The target was a thioredoxin-dependent peroxiredoxin from Planctomycetota.

Target sequence: MIEPGEKAPAFSLKDQNGRLRRLSEFRGQLVVIYFYPEDDTPLCTTQACQFRDVTPELKKLGAVVLGISPQGVESKKAFAEKFELPFPVLADEKMTEKGPAVSVAYGAWGEKNMYGKIVRSMLRTTYLIGADGKVVRRWDRVKTPGHGEKVLGAVKAARD

Starting minibinder sequence: DEEELEEIKYEFLETIDDAAYPFRGMSYKEGKRILKNLQKDVKKYPQLKEVRKALKKLIDSFKKANQ

Structure prediction before any mutation:
């Protein structure tokens, strides 16, 4: 996990349009990164729609939203089109021995017990990254109700 | 009560969301076992229509991937 005050790990991931997006392209802006398990599943859709709904306010505050999950670009395209997502959803497709490379680097990949089987999957995690590329705040084991508004509140507070 | 039911609903939906990815690397037998147990638990709450719909979608996707 990356702690507040630490530099956020760099990445280069394709968005829903197949374009490479880098964390460094957002220097000077606040960046909300949320890690979610799977495109177009119930809670992941709820979370994405919450961030969609607060995106206009976030943009006024100089903040951008990025969603990250392991599914590929075609899955991201379908997801973003279906729910009219106005922010990039990024495909963390490169698998390492520990899991998807960027998700692992952010500590958003870990063990879960699923009816007695230990599996590794996404841990629902959200980061607020400052304009200087350092972590301002992290939410672990995120529950989706009210999360978009909670993050909007933190962005407001980070702007003073 | 109503608050407990909402928490149960959330936990079912969270399990369904979390299962979608790992099933790709799981044996058919193990995935089928997990789905059978999840179905059994969900049947205890027939009023949770959103959960039943999401579970059906997960099961259908699993079957297509293993045909």
């Amino acid at each position: 996990m990356i702690e507040p005050g630490e530099k956020a790990p760099a990445f280069s991931l394709k968005d829903q349009n197949g374009r490479l997006r880098r964390l460094s392209e957002f220097r000077g802006q606040l960046v909300v990164i949320y890690f979610y398990p799977e495109d177009d599943t119930p809670l992941c859709t709820t979370q994405a729609c919450q961030f969609r709904d607060v995106t206009p306010e976030l943009k006024k505050l100089g903040a951008v939203v990025l969603g990250i999950s392991p599914q590929g670009v075609e899955s991201k395209k379908a997801f973003a089109e279906k729910f009219e997502l106005p922010f990039p959803v990024l495909a963390d497709e490169k698998m390492t021995e520990k899991g998807p490379a960027v998700s692992v680097a952010y500590g958003a990949w870990g063990e879960k017990n699923m009816y007695g089987k230990i599996v590794r999957s996404m841990l629902r995690t959200t980061y607020l990254i400052g304009a200087d590329g350092k972590v301002v705040r992290r939410w672990d084991r995120v529950k989706t109700p009210g999360h978009g508004e909670k993050v909007l509140g933190a962005v407001k507070a980070a702007r003073d | 009560d109503e608050e407990e039911l909402e928490e149960i609903k959330y936990e079912f939906l969270e399990t369904i969301d979390d299962a979608a990815y790992p099933f790709r690397g799981m044996s058919y037998k193990e995935g089928k076992r997990i789905l059978k147990n999840l179905q059994k638990d969900v049947k205890k709450y027939p009023q949770l229509k959103e959960v039943r719909k999401a579970l059906k979608k997960l099961i259908d996707s699993f079957k297509k991937a293993n045909q």

All structures and binding outcomes here were computed, and none was measured.

## Design 1: D18P

The D18P form of the binder was predicted to grip the target far less tightly than the starting design. Asp18, in the binder's first helix, had formed a salt bridge with the target's Lys112, whereas proline made no lasting contact. The pose shifted, and the binder's Tyr10 and Leu13 lost part of their hold. Proline both removes the charge and disturbs a helix, and either could have contributed.

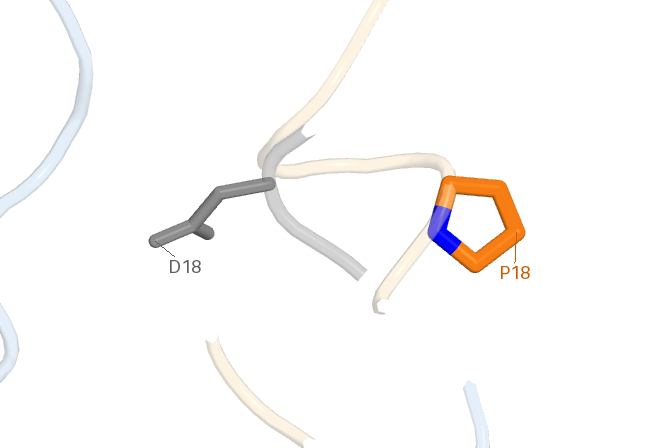
D18P with the old binder laid onto the new pose, the old side chain gray and the new one orange; target residues, blue elsewhere, are too distant to appear. The close-ups each come from a single predicted structure, whose polar contacts are dashed; the text follows the consensus of the predictions, so the two can differ.

## Design 2: K57E

The K57E mutation compromised predicted affinity for the target. Lys57, in the third helix, had formed a salt bridge and a hydrogen bond with the target's Asp40, despite lying near the target's positive Lys82. Glutamate engaged neither residue, perhaps because Asp40 repelled it. The starting design remained the parent.

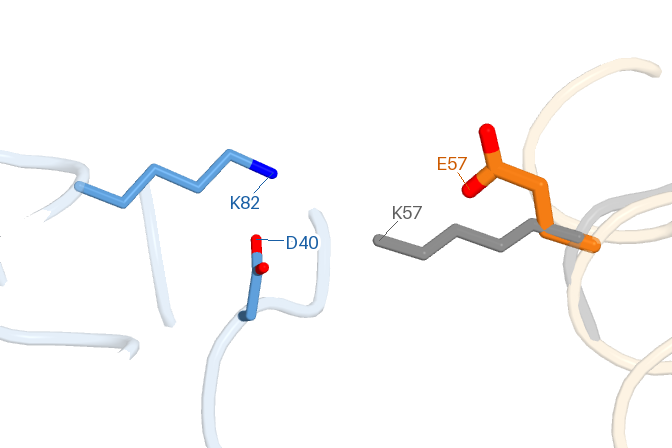
K57E beside the target's Asp40 and Lys82.

## Design 3: D18E

The computed verdict on D18E was greatly reduced binding. Glutamate kept the salt bridge to the target's Lys112, so the local contacts did not explain the loss. Further along the helix, the binder's Tyr10 let go of Lys143 and Thr144, and its Glu14 switched from Lys143 to Arg124. The longer side chain may have nudged the helix out of place.

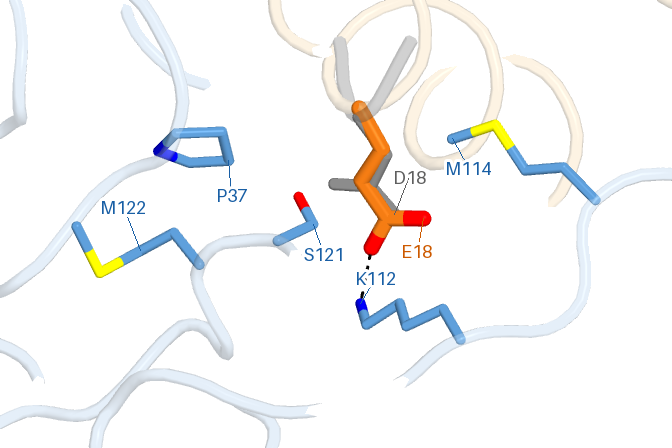
D18E among target residues including Lys112, Met114 and Ser121.

## Design 4: E14K, M26T and E50K

Per the model, E14K, M26T and E50K together probably lowered affinity for the target. Glu14, in the first helix, had touched the target's Leu43 and paired with Lys143. Lysine lost both contacts and brought a positive charge near the target's Lys112. The binder's loop residue 26 still met Lys117, and residue 50 in the third helix remained peripheral. The charge reversal at 14 was a plausible cause, but it was not tested alone.

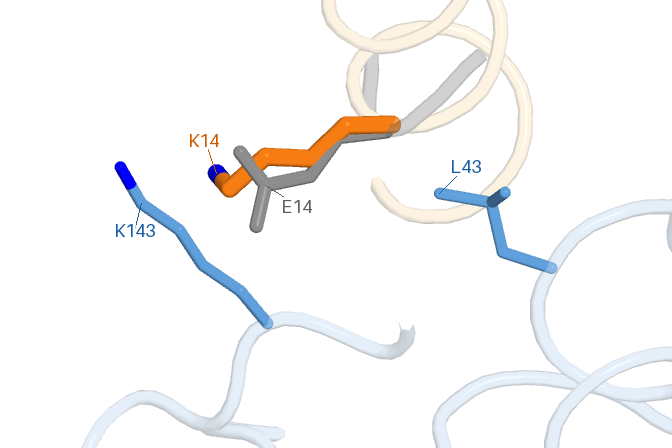
E14K near the target's Leu43 and Lys143.

## Design 5: E30M

The E30M form was predicted to grip the target more tightly, and it became the parent. Both side chains, on the second helix, rested against the target's Lys117, and methionine may have suited the hydrocarbon stem of that lysine. The binder's Met26 also gained contact with Val119, although its Arg33 and Ile34 lost contact with Tyr115. These mixed shifts offered no clear explanation for the gain.

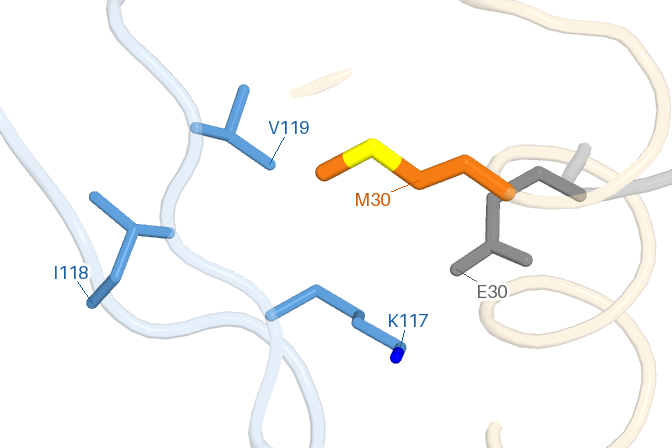
E30M with the target's Lys117, Ile118 and Val119.

## Design 6: L13I, Y21V and R33E

Combining L13I, Y21V and R33E severely compromised predicted affinity. In the first helix, Ile13 preserved leucine's contacts with the target's Pro42 and Leu43. Val21 still reached Pro70 and Trp109, but lacked tyrosine's contact with Met95 and a backbone hydrogen bond with Glu38. In the second helix, Glu33 turned a possible repulsion from the target's Lys117 into a salt bridge. Losing the aromatic ring may have outweighed that, as may adding beta-branched residues to a helix, but the changes were not separated.

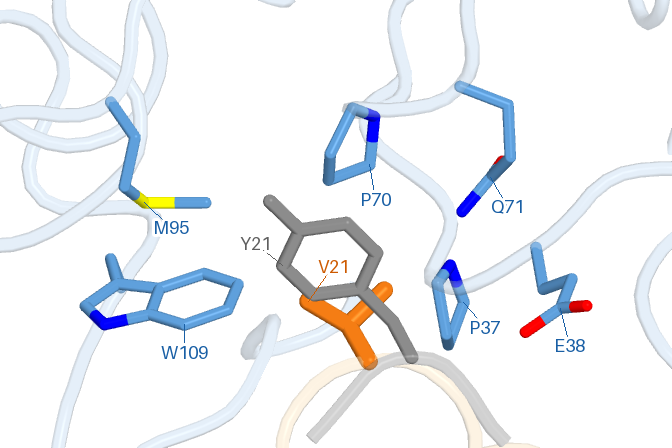
Y21V among target residues including Glu38, Pro70, Met95 and Trp109.

## Design 7: N37L, Q39E and Q47E

For N37L, Q39E and Q47E together, the modelled verdict was sharply reduced binding. In the parent, Asn37 of the second helix lay against the target's Tyr115, while Gln39 and the loop residue Gln47 had no consistent target partners. The variant could not be placed reliably on the target, so its contacts were unknown and no single change could be blamed.

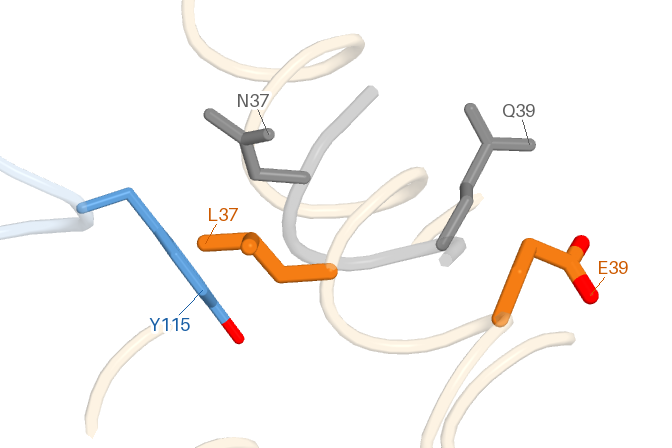
N37L and Q39E near the target's Tyr115, with the variant laid onto the parent's pose.

## Design 8: Y21D

Per the model, Y21D probably lowered affinity by a large margin. The binder's Tyr21 had lain against the target's Pro70, Met95 and Trp109. Aspartate gave up this nonpolar contact and put a negative charge beside the target's Glu38. Taken with the earlier design containing valine here, this suggested a site suited to a large, uncharged ring.

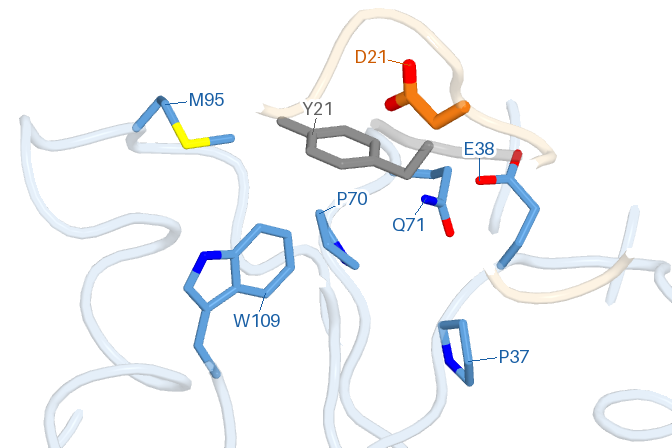
Y21D with the target's Glu38, Pro70, Met95, Trp109 and their neighbors.

## Design 9: I34M

The I34M form was expected to grip the target much less tightly. Ile34, in the second helix, had touched the target's Met114 and Lys117. Methionine kept Met114 but traded Lys117 for Tyr115. Nearby, the binder's Ala19, Pro22 and Met26 lost contact with Met114, Ser121 and Val119, respectively. Isoleucine's shape may have helped the first two helices fit around this stretch of the target.

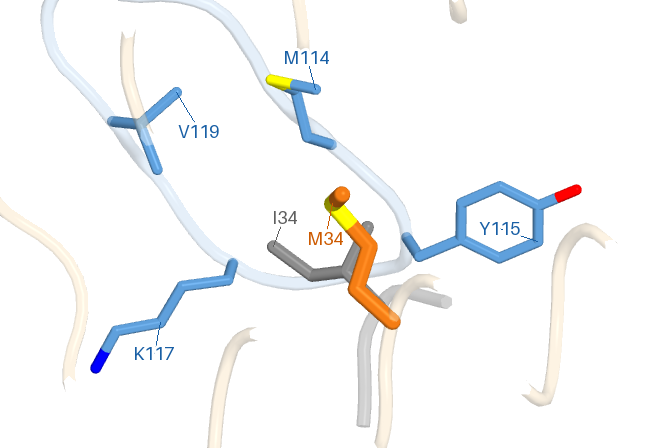
I34M against the target's Met114, Tyr115, Lys117 and Val119.

## Design 10: I34V

The I34V mutation heavily compromised computed affinity. Valine, one carbon smaller than isoleucine, only grazed the target's Met114 and Tyr115 and no longer reached Lys117. The binder's Pro22 again lost Ser121. With both a longer and a shorter nonpolar residue faring poorly, position 34 appeared to need a close match in shape.

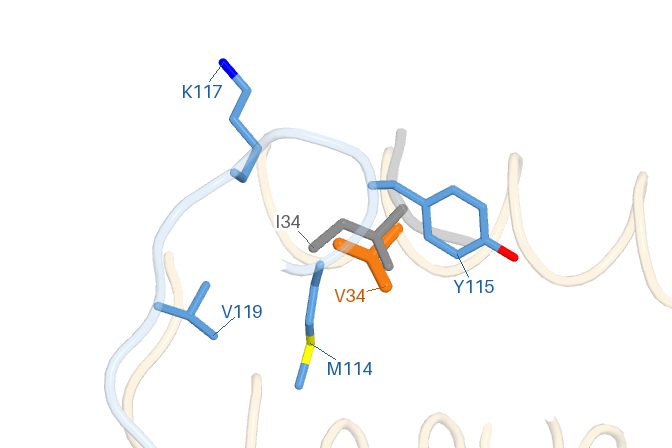
I34V facing the target's Met114, Tyr115, Lys117 and Val119.

## Design 11: P22V

The predicted verdict on P22V was improved binding, and it joined E30M in the new parent. Pro22, in the first helix, had touched the target's Val119 and Ser121. Valine kept Val119 and reached Met114, while the binder's Asp18 gained a hydrogen bond to Ser121. Some contacts elsewhere lapsed, including the bridge from the binder's Glu14 to Lys143. Valine probably fitted the nonpolar patch better, and removing proline may also have relaxed the helix.

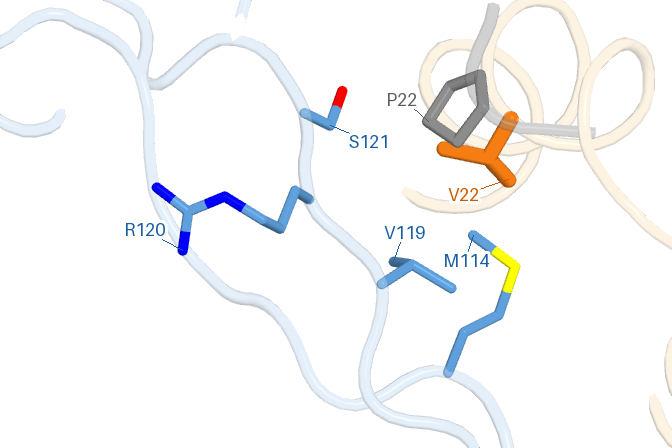
P22V beside the target's Met114, Val119, Arg120 and Ser121.

## Design 12: A20I, R24K and N37P

Per the model, A20I, R24K and N37P together probably lowered affinity steeply. Ile20 added the target's Thr41 to alanine's contact with Glu38, Lys24 kept the salt bridge to Glu38, and Pro37 still met Tyr115. The losses came elsewhere: the binder's Asp18 released Ser121, and its Ala19 and Val22 left Met114. Extra bulk in the first helix or a proline in the second could have distorted the fit, but neither was tested alone.

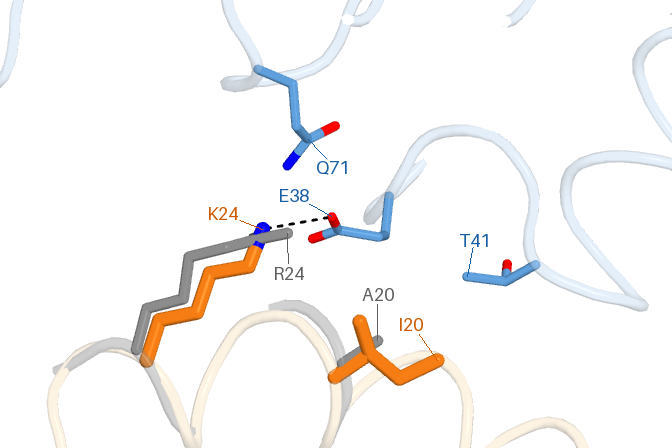
A20I and R24K with the target's Glu38, Thr41 and Gln71.

## Design 13: T15I

The T15I form was predicted to grip the target about as tightly as the parent, and it was not carried forward. Thr15, in the first helix, had touched the target's Met114, whereas isoleucine touched Tyr115, apparently an even trade. The binder's Lys57 also lost its salt bridge to Asp40, suggesting that this pairing was dispensable.

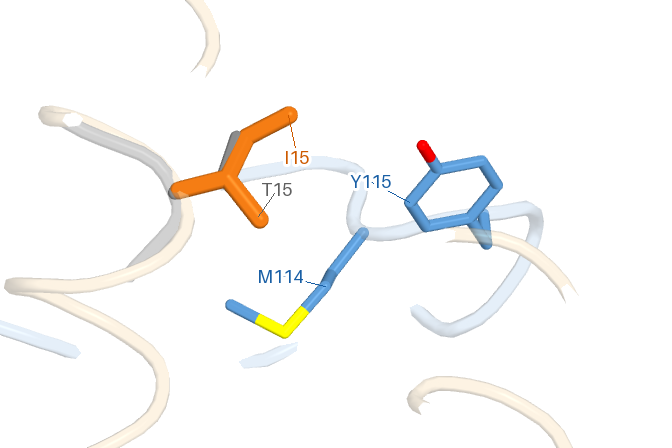
T15I near the target's Met114 and Tyr115.

## Design 14: Y10E, E11R and M30E

The combination of Y10E, E11R and M30E boosted predicted affinity and became the parent. In the first helix, Glu10 kept tyrosine's contacts with the target's Leu43, Lys143 and the Thr144 backbone, gave up Pro145, and added a further hydrogen bond to Thr144. Residue 11 stayed clear of the target before and after.

M30E undid the earlier E30M. Residue 30 still rested on the target's Lys117, which the binder's Met26 now also touched, and the binder's Arg33 hydrogen-bonded to the Tyr115 backbone again. The added bond at Thr144 may have helped, though no change could be credited alone.

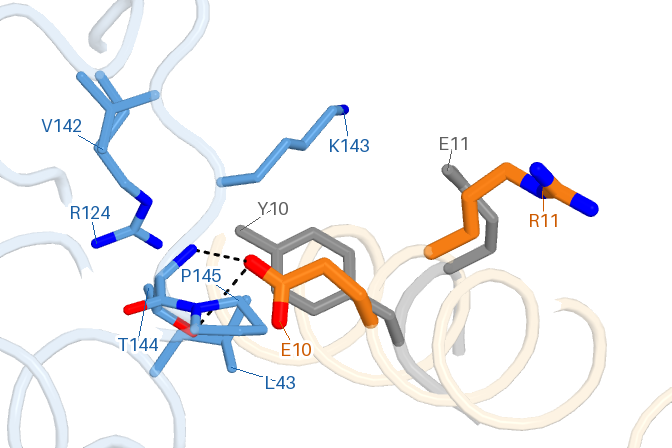
Y10E and E11R with target residues including Leu43, Lys143, Thr144 and Pro145.

## Design 15: A54P

The computed verdict on A54P was essentially unchanged binding, so the parent was kept. Ala54, in the third helix, had only brushed the target's Pro42. Proline made fuller contact, and the binder's Ile16 also reached Pro42. The added contact may have been too small to matter, or offset by strain in the helix.

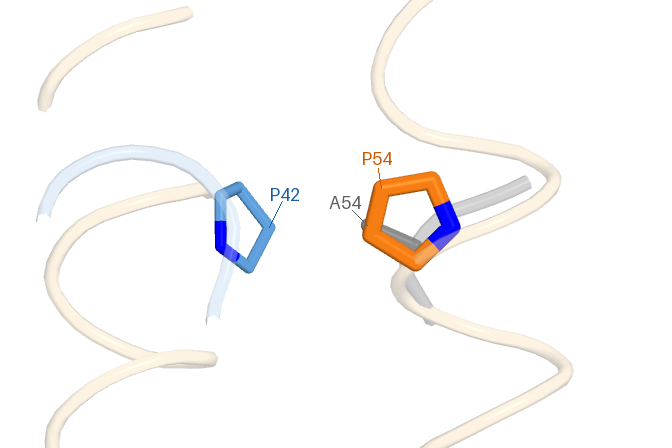
A54P next to the target's Pro42.

## Design 16: E10Y, T15I and I34F

Per the model, E10Y, T15I and I34F together probably lowered affinity, and they were not kept. Tyr10 regained the target's Pro145 but lost the extra hydrogen bond to Thr144. Ile15 again favored Tyr115 over Met114. Phe34 touched Met114 and Tyr115 but, like the other replacements there, missed Lys117. The binder's Glu14 also lost salt bridges to Lys112 and Arg124, and its Asp18 lost Ser121. Since T15I alone had been neutral in an earlier parent, positions 10 and 34 were the likelier causes.

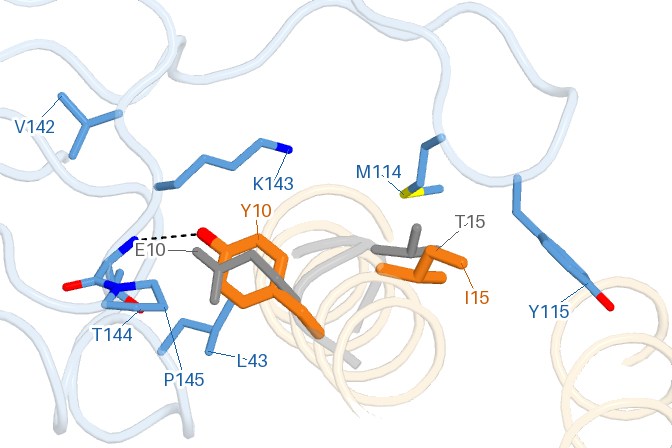
E10Y and T15I with target residues including Met114, Tyr115, Thr144 and Pro145.

## Final design

Design 14 was the best overall and was predicted to bind far better than the start, with a confidently modelled interface. Its net changes were Y10E, E11R and P22V.

Final sequence: DEEELEEIKERFLETIDDAAYVFRGMSYKEGKRILKNLQKDVKKYPQLKEVRKALKKLIDSFKKANQ

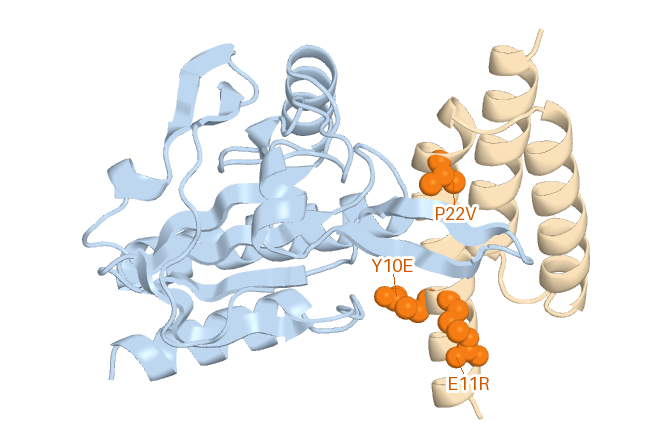
The final complex, with the target pale blue, the binder pale orange and the side chains that differ from the start as orange spheres.

## What the predictions favored

The predictions favored an acidic face on the binder's first helix. Glu10 hydrogen-bonded to the target's Thr144, Glu14 paired with Lys112 and Arg124, and the short Asp18 engaged Lys112 and Ser121. Asp17, which was never varied, paired with Arg124 and hydrogen-bonded to Thr41 and the backbone of Leu43 and Cys44. At the end of the helix, the positive Arg24 met the target's Glu38.

Nonpolar positions appeared to need the right shape. The binder's Leu13 covered Pro42 and Leu43, its aromatic Tyr21 lay on Pro70 and Trp109, and its Val22 met Met114 and Val119. In the second helix, Ile34 spanned the target's Met114, Tyr115 and Lys117, while Arg33, Asn37, Leu38 and Asp41 surrounded Tyr115. Binder positions 15, 30 and 54 seemed more tolerant.

The predictions disfavored proline or glutamate at binder position 18, aspartate at 21, methionine or valine at 34, and glutamate at 57. Lysine at 14, valine at 21, phenylalanine at 34, and leucine or proline at 37 were also suspect, but were seen only alongside other changes.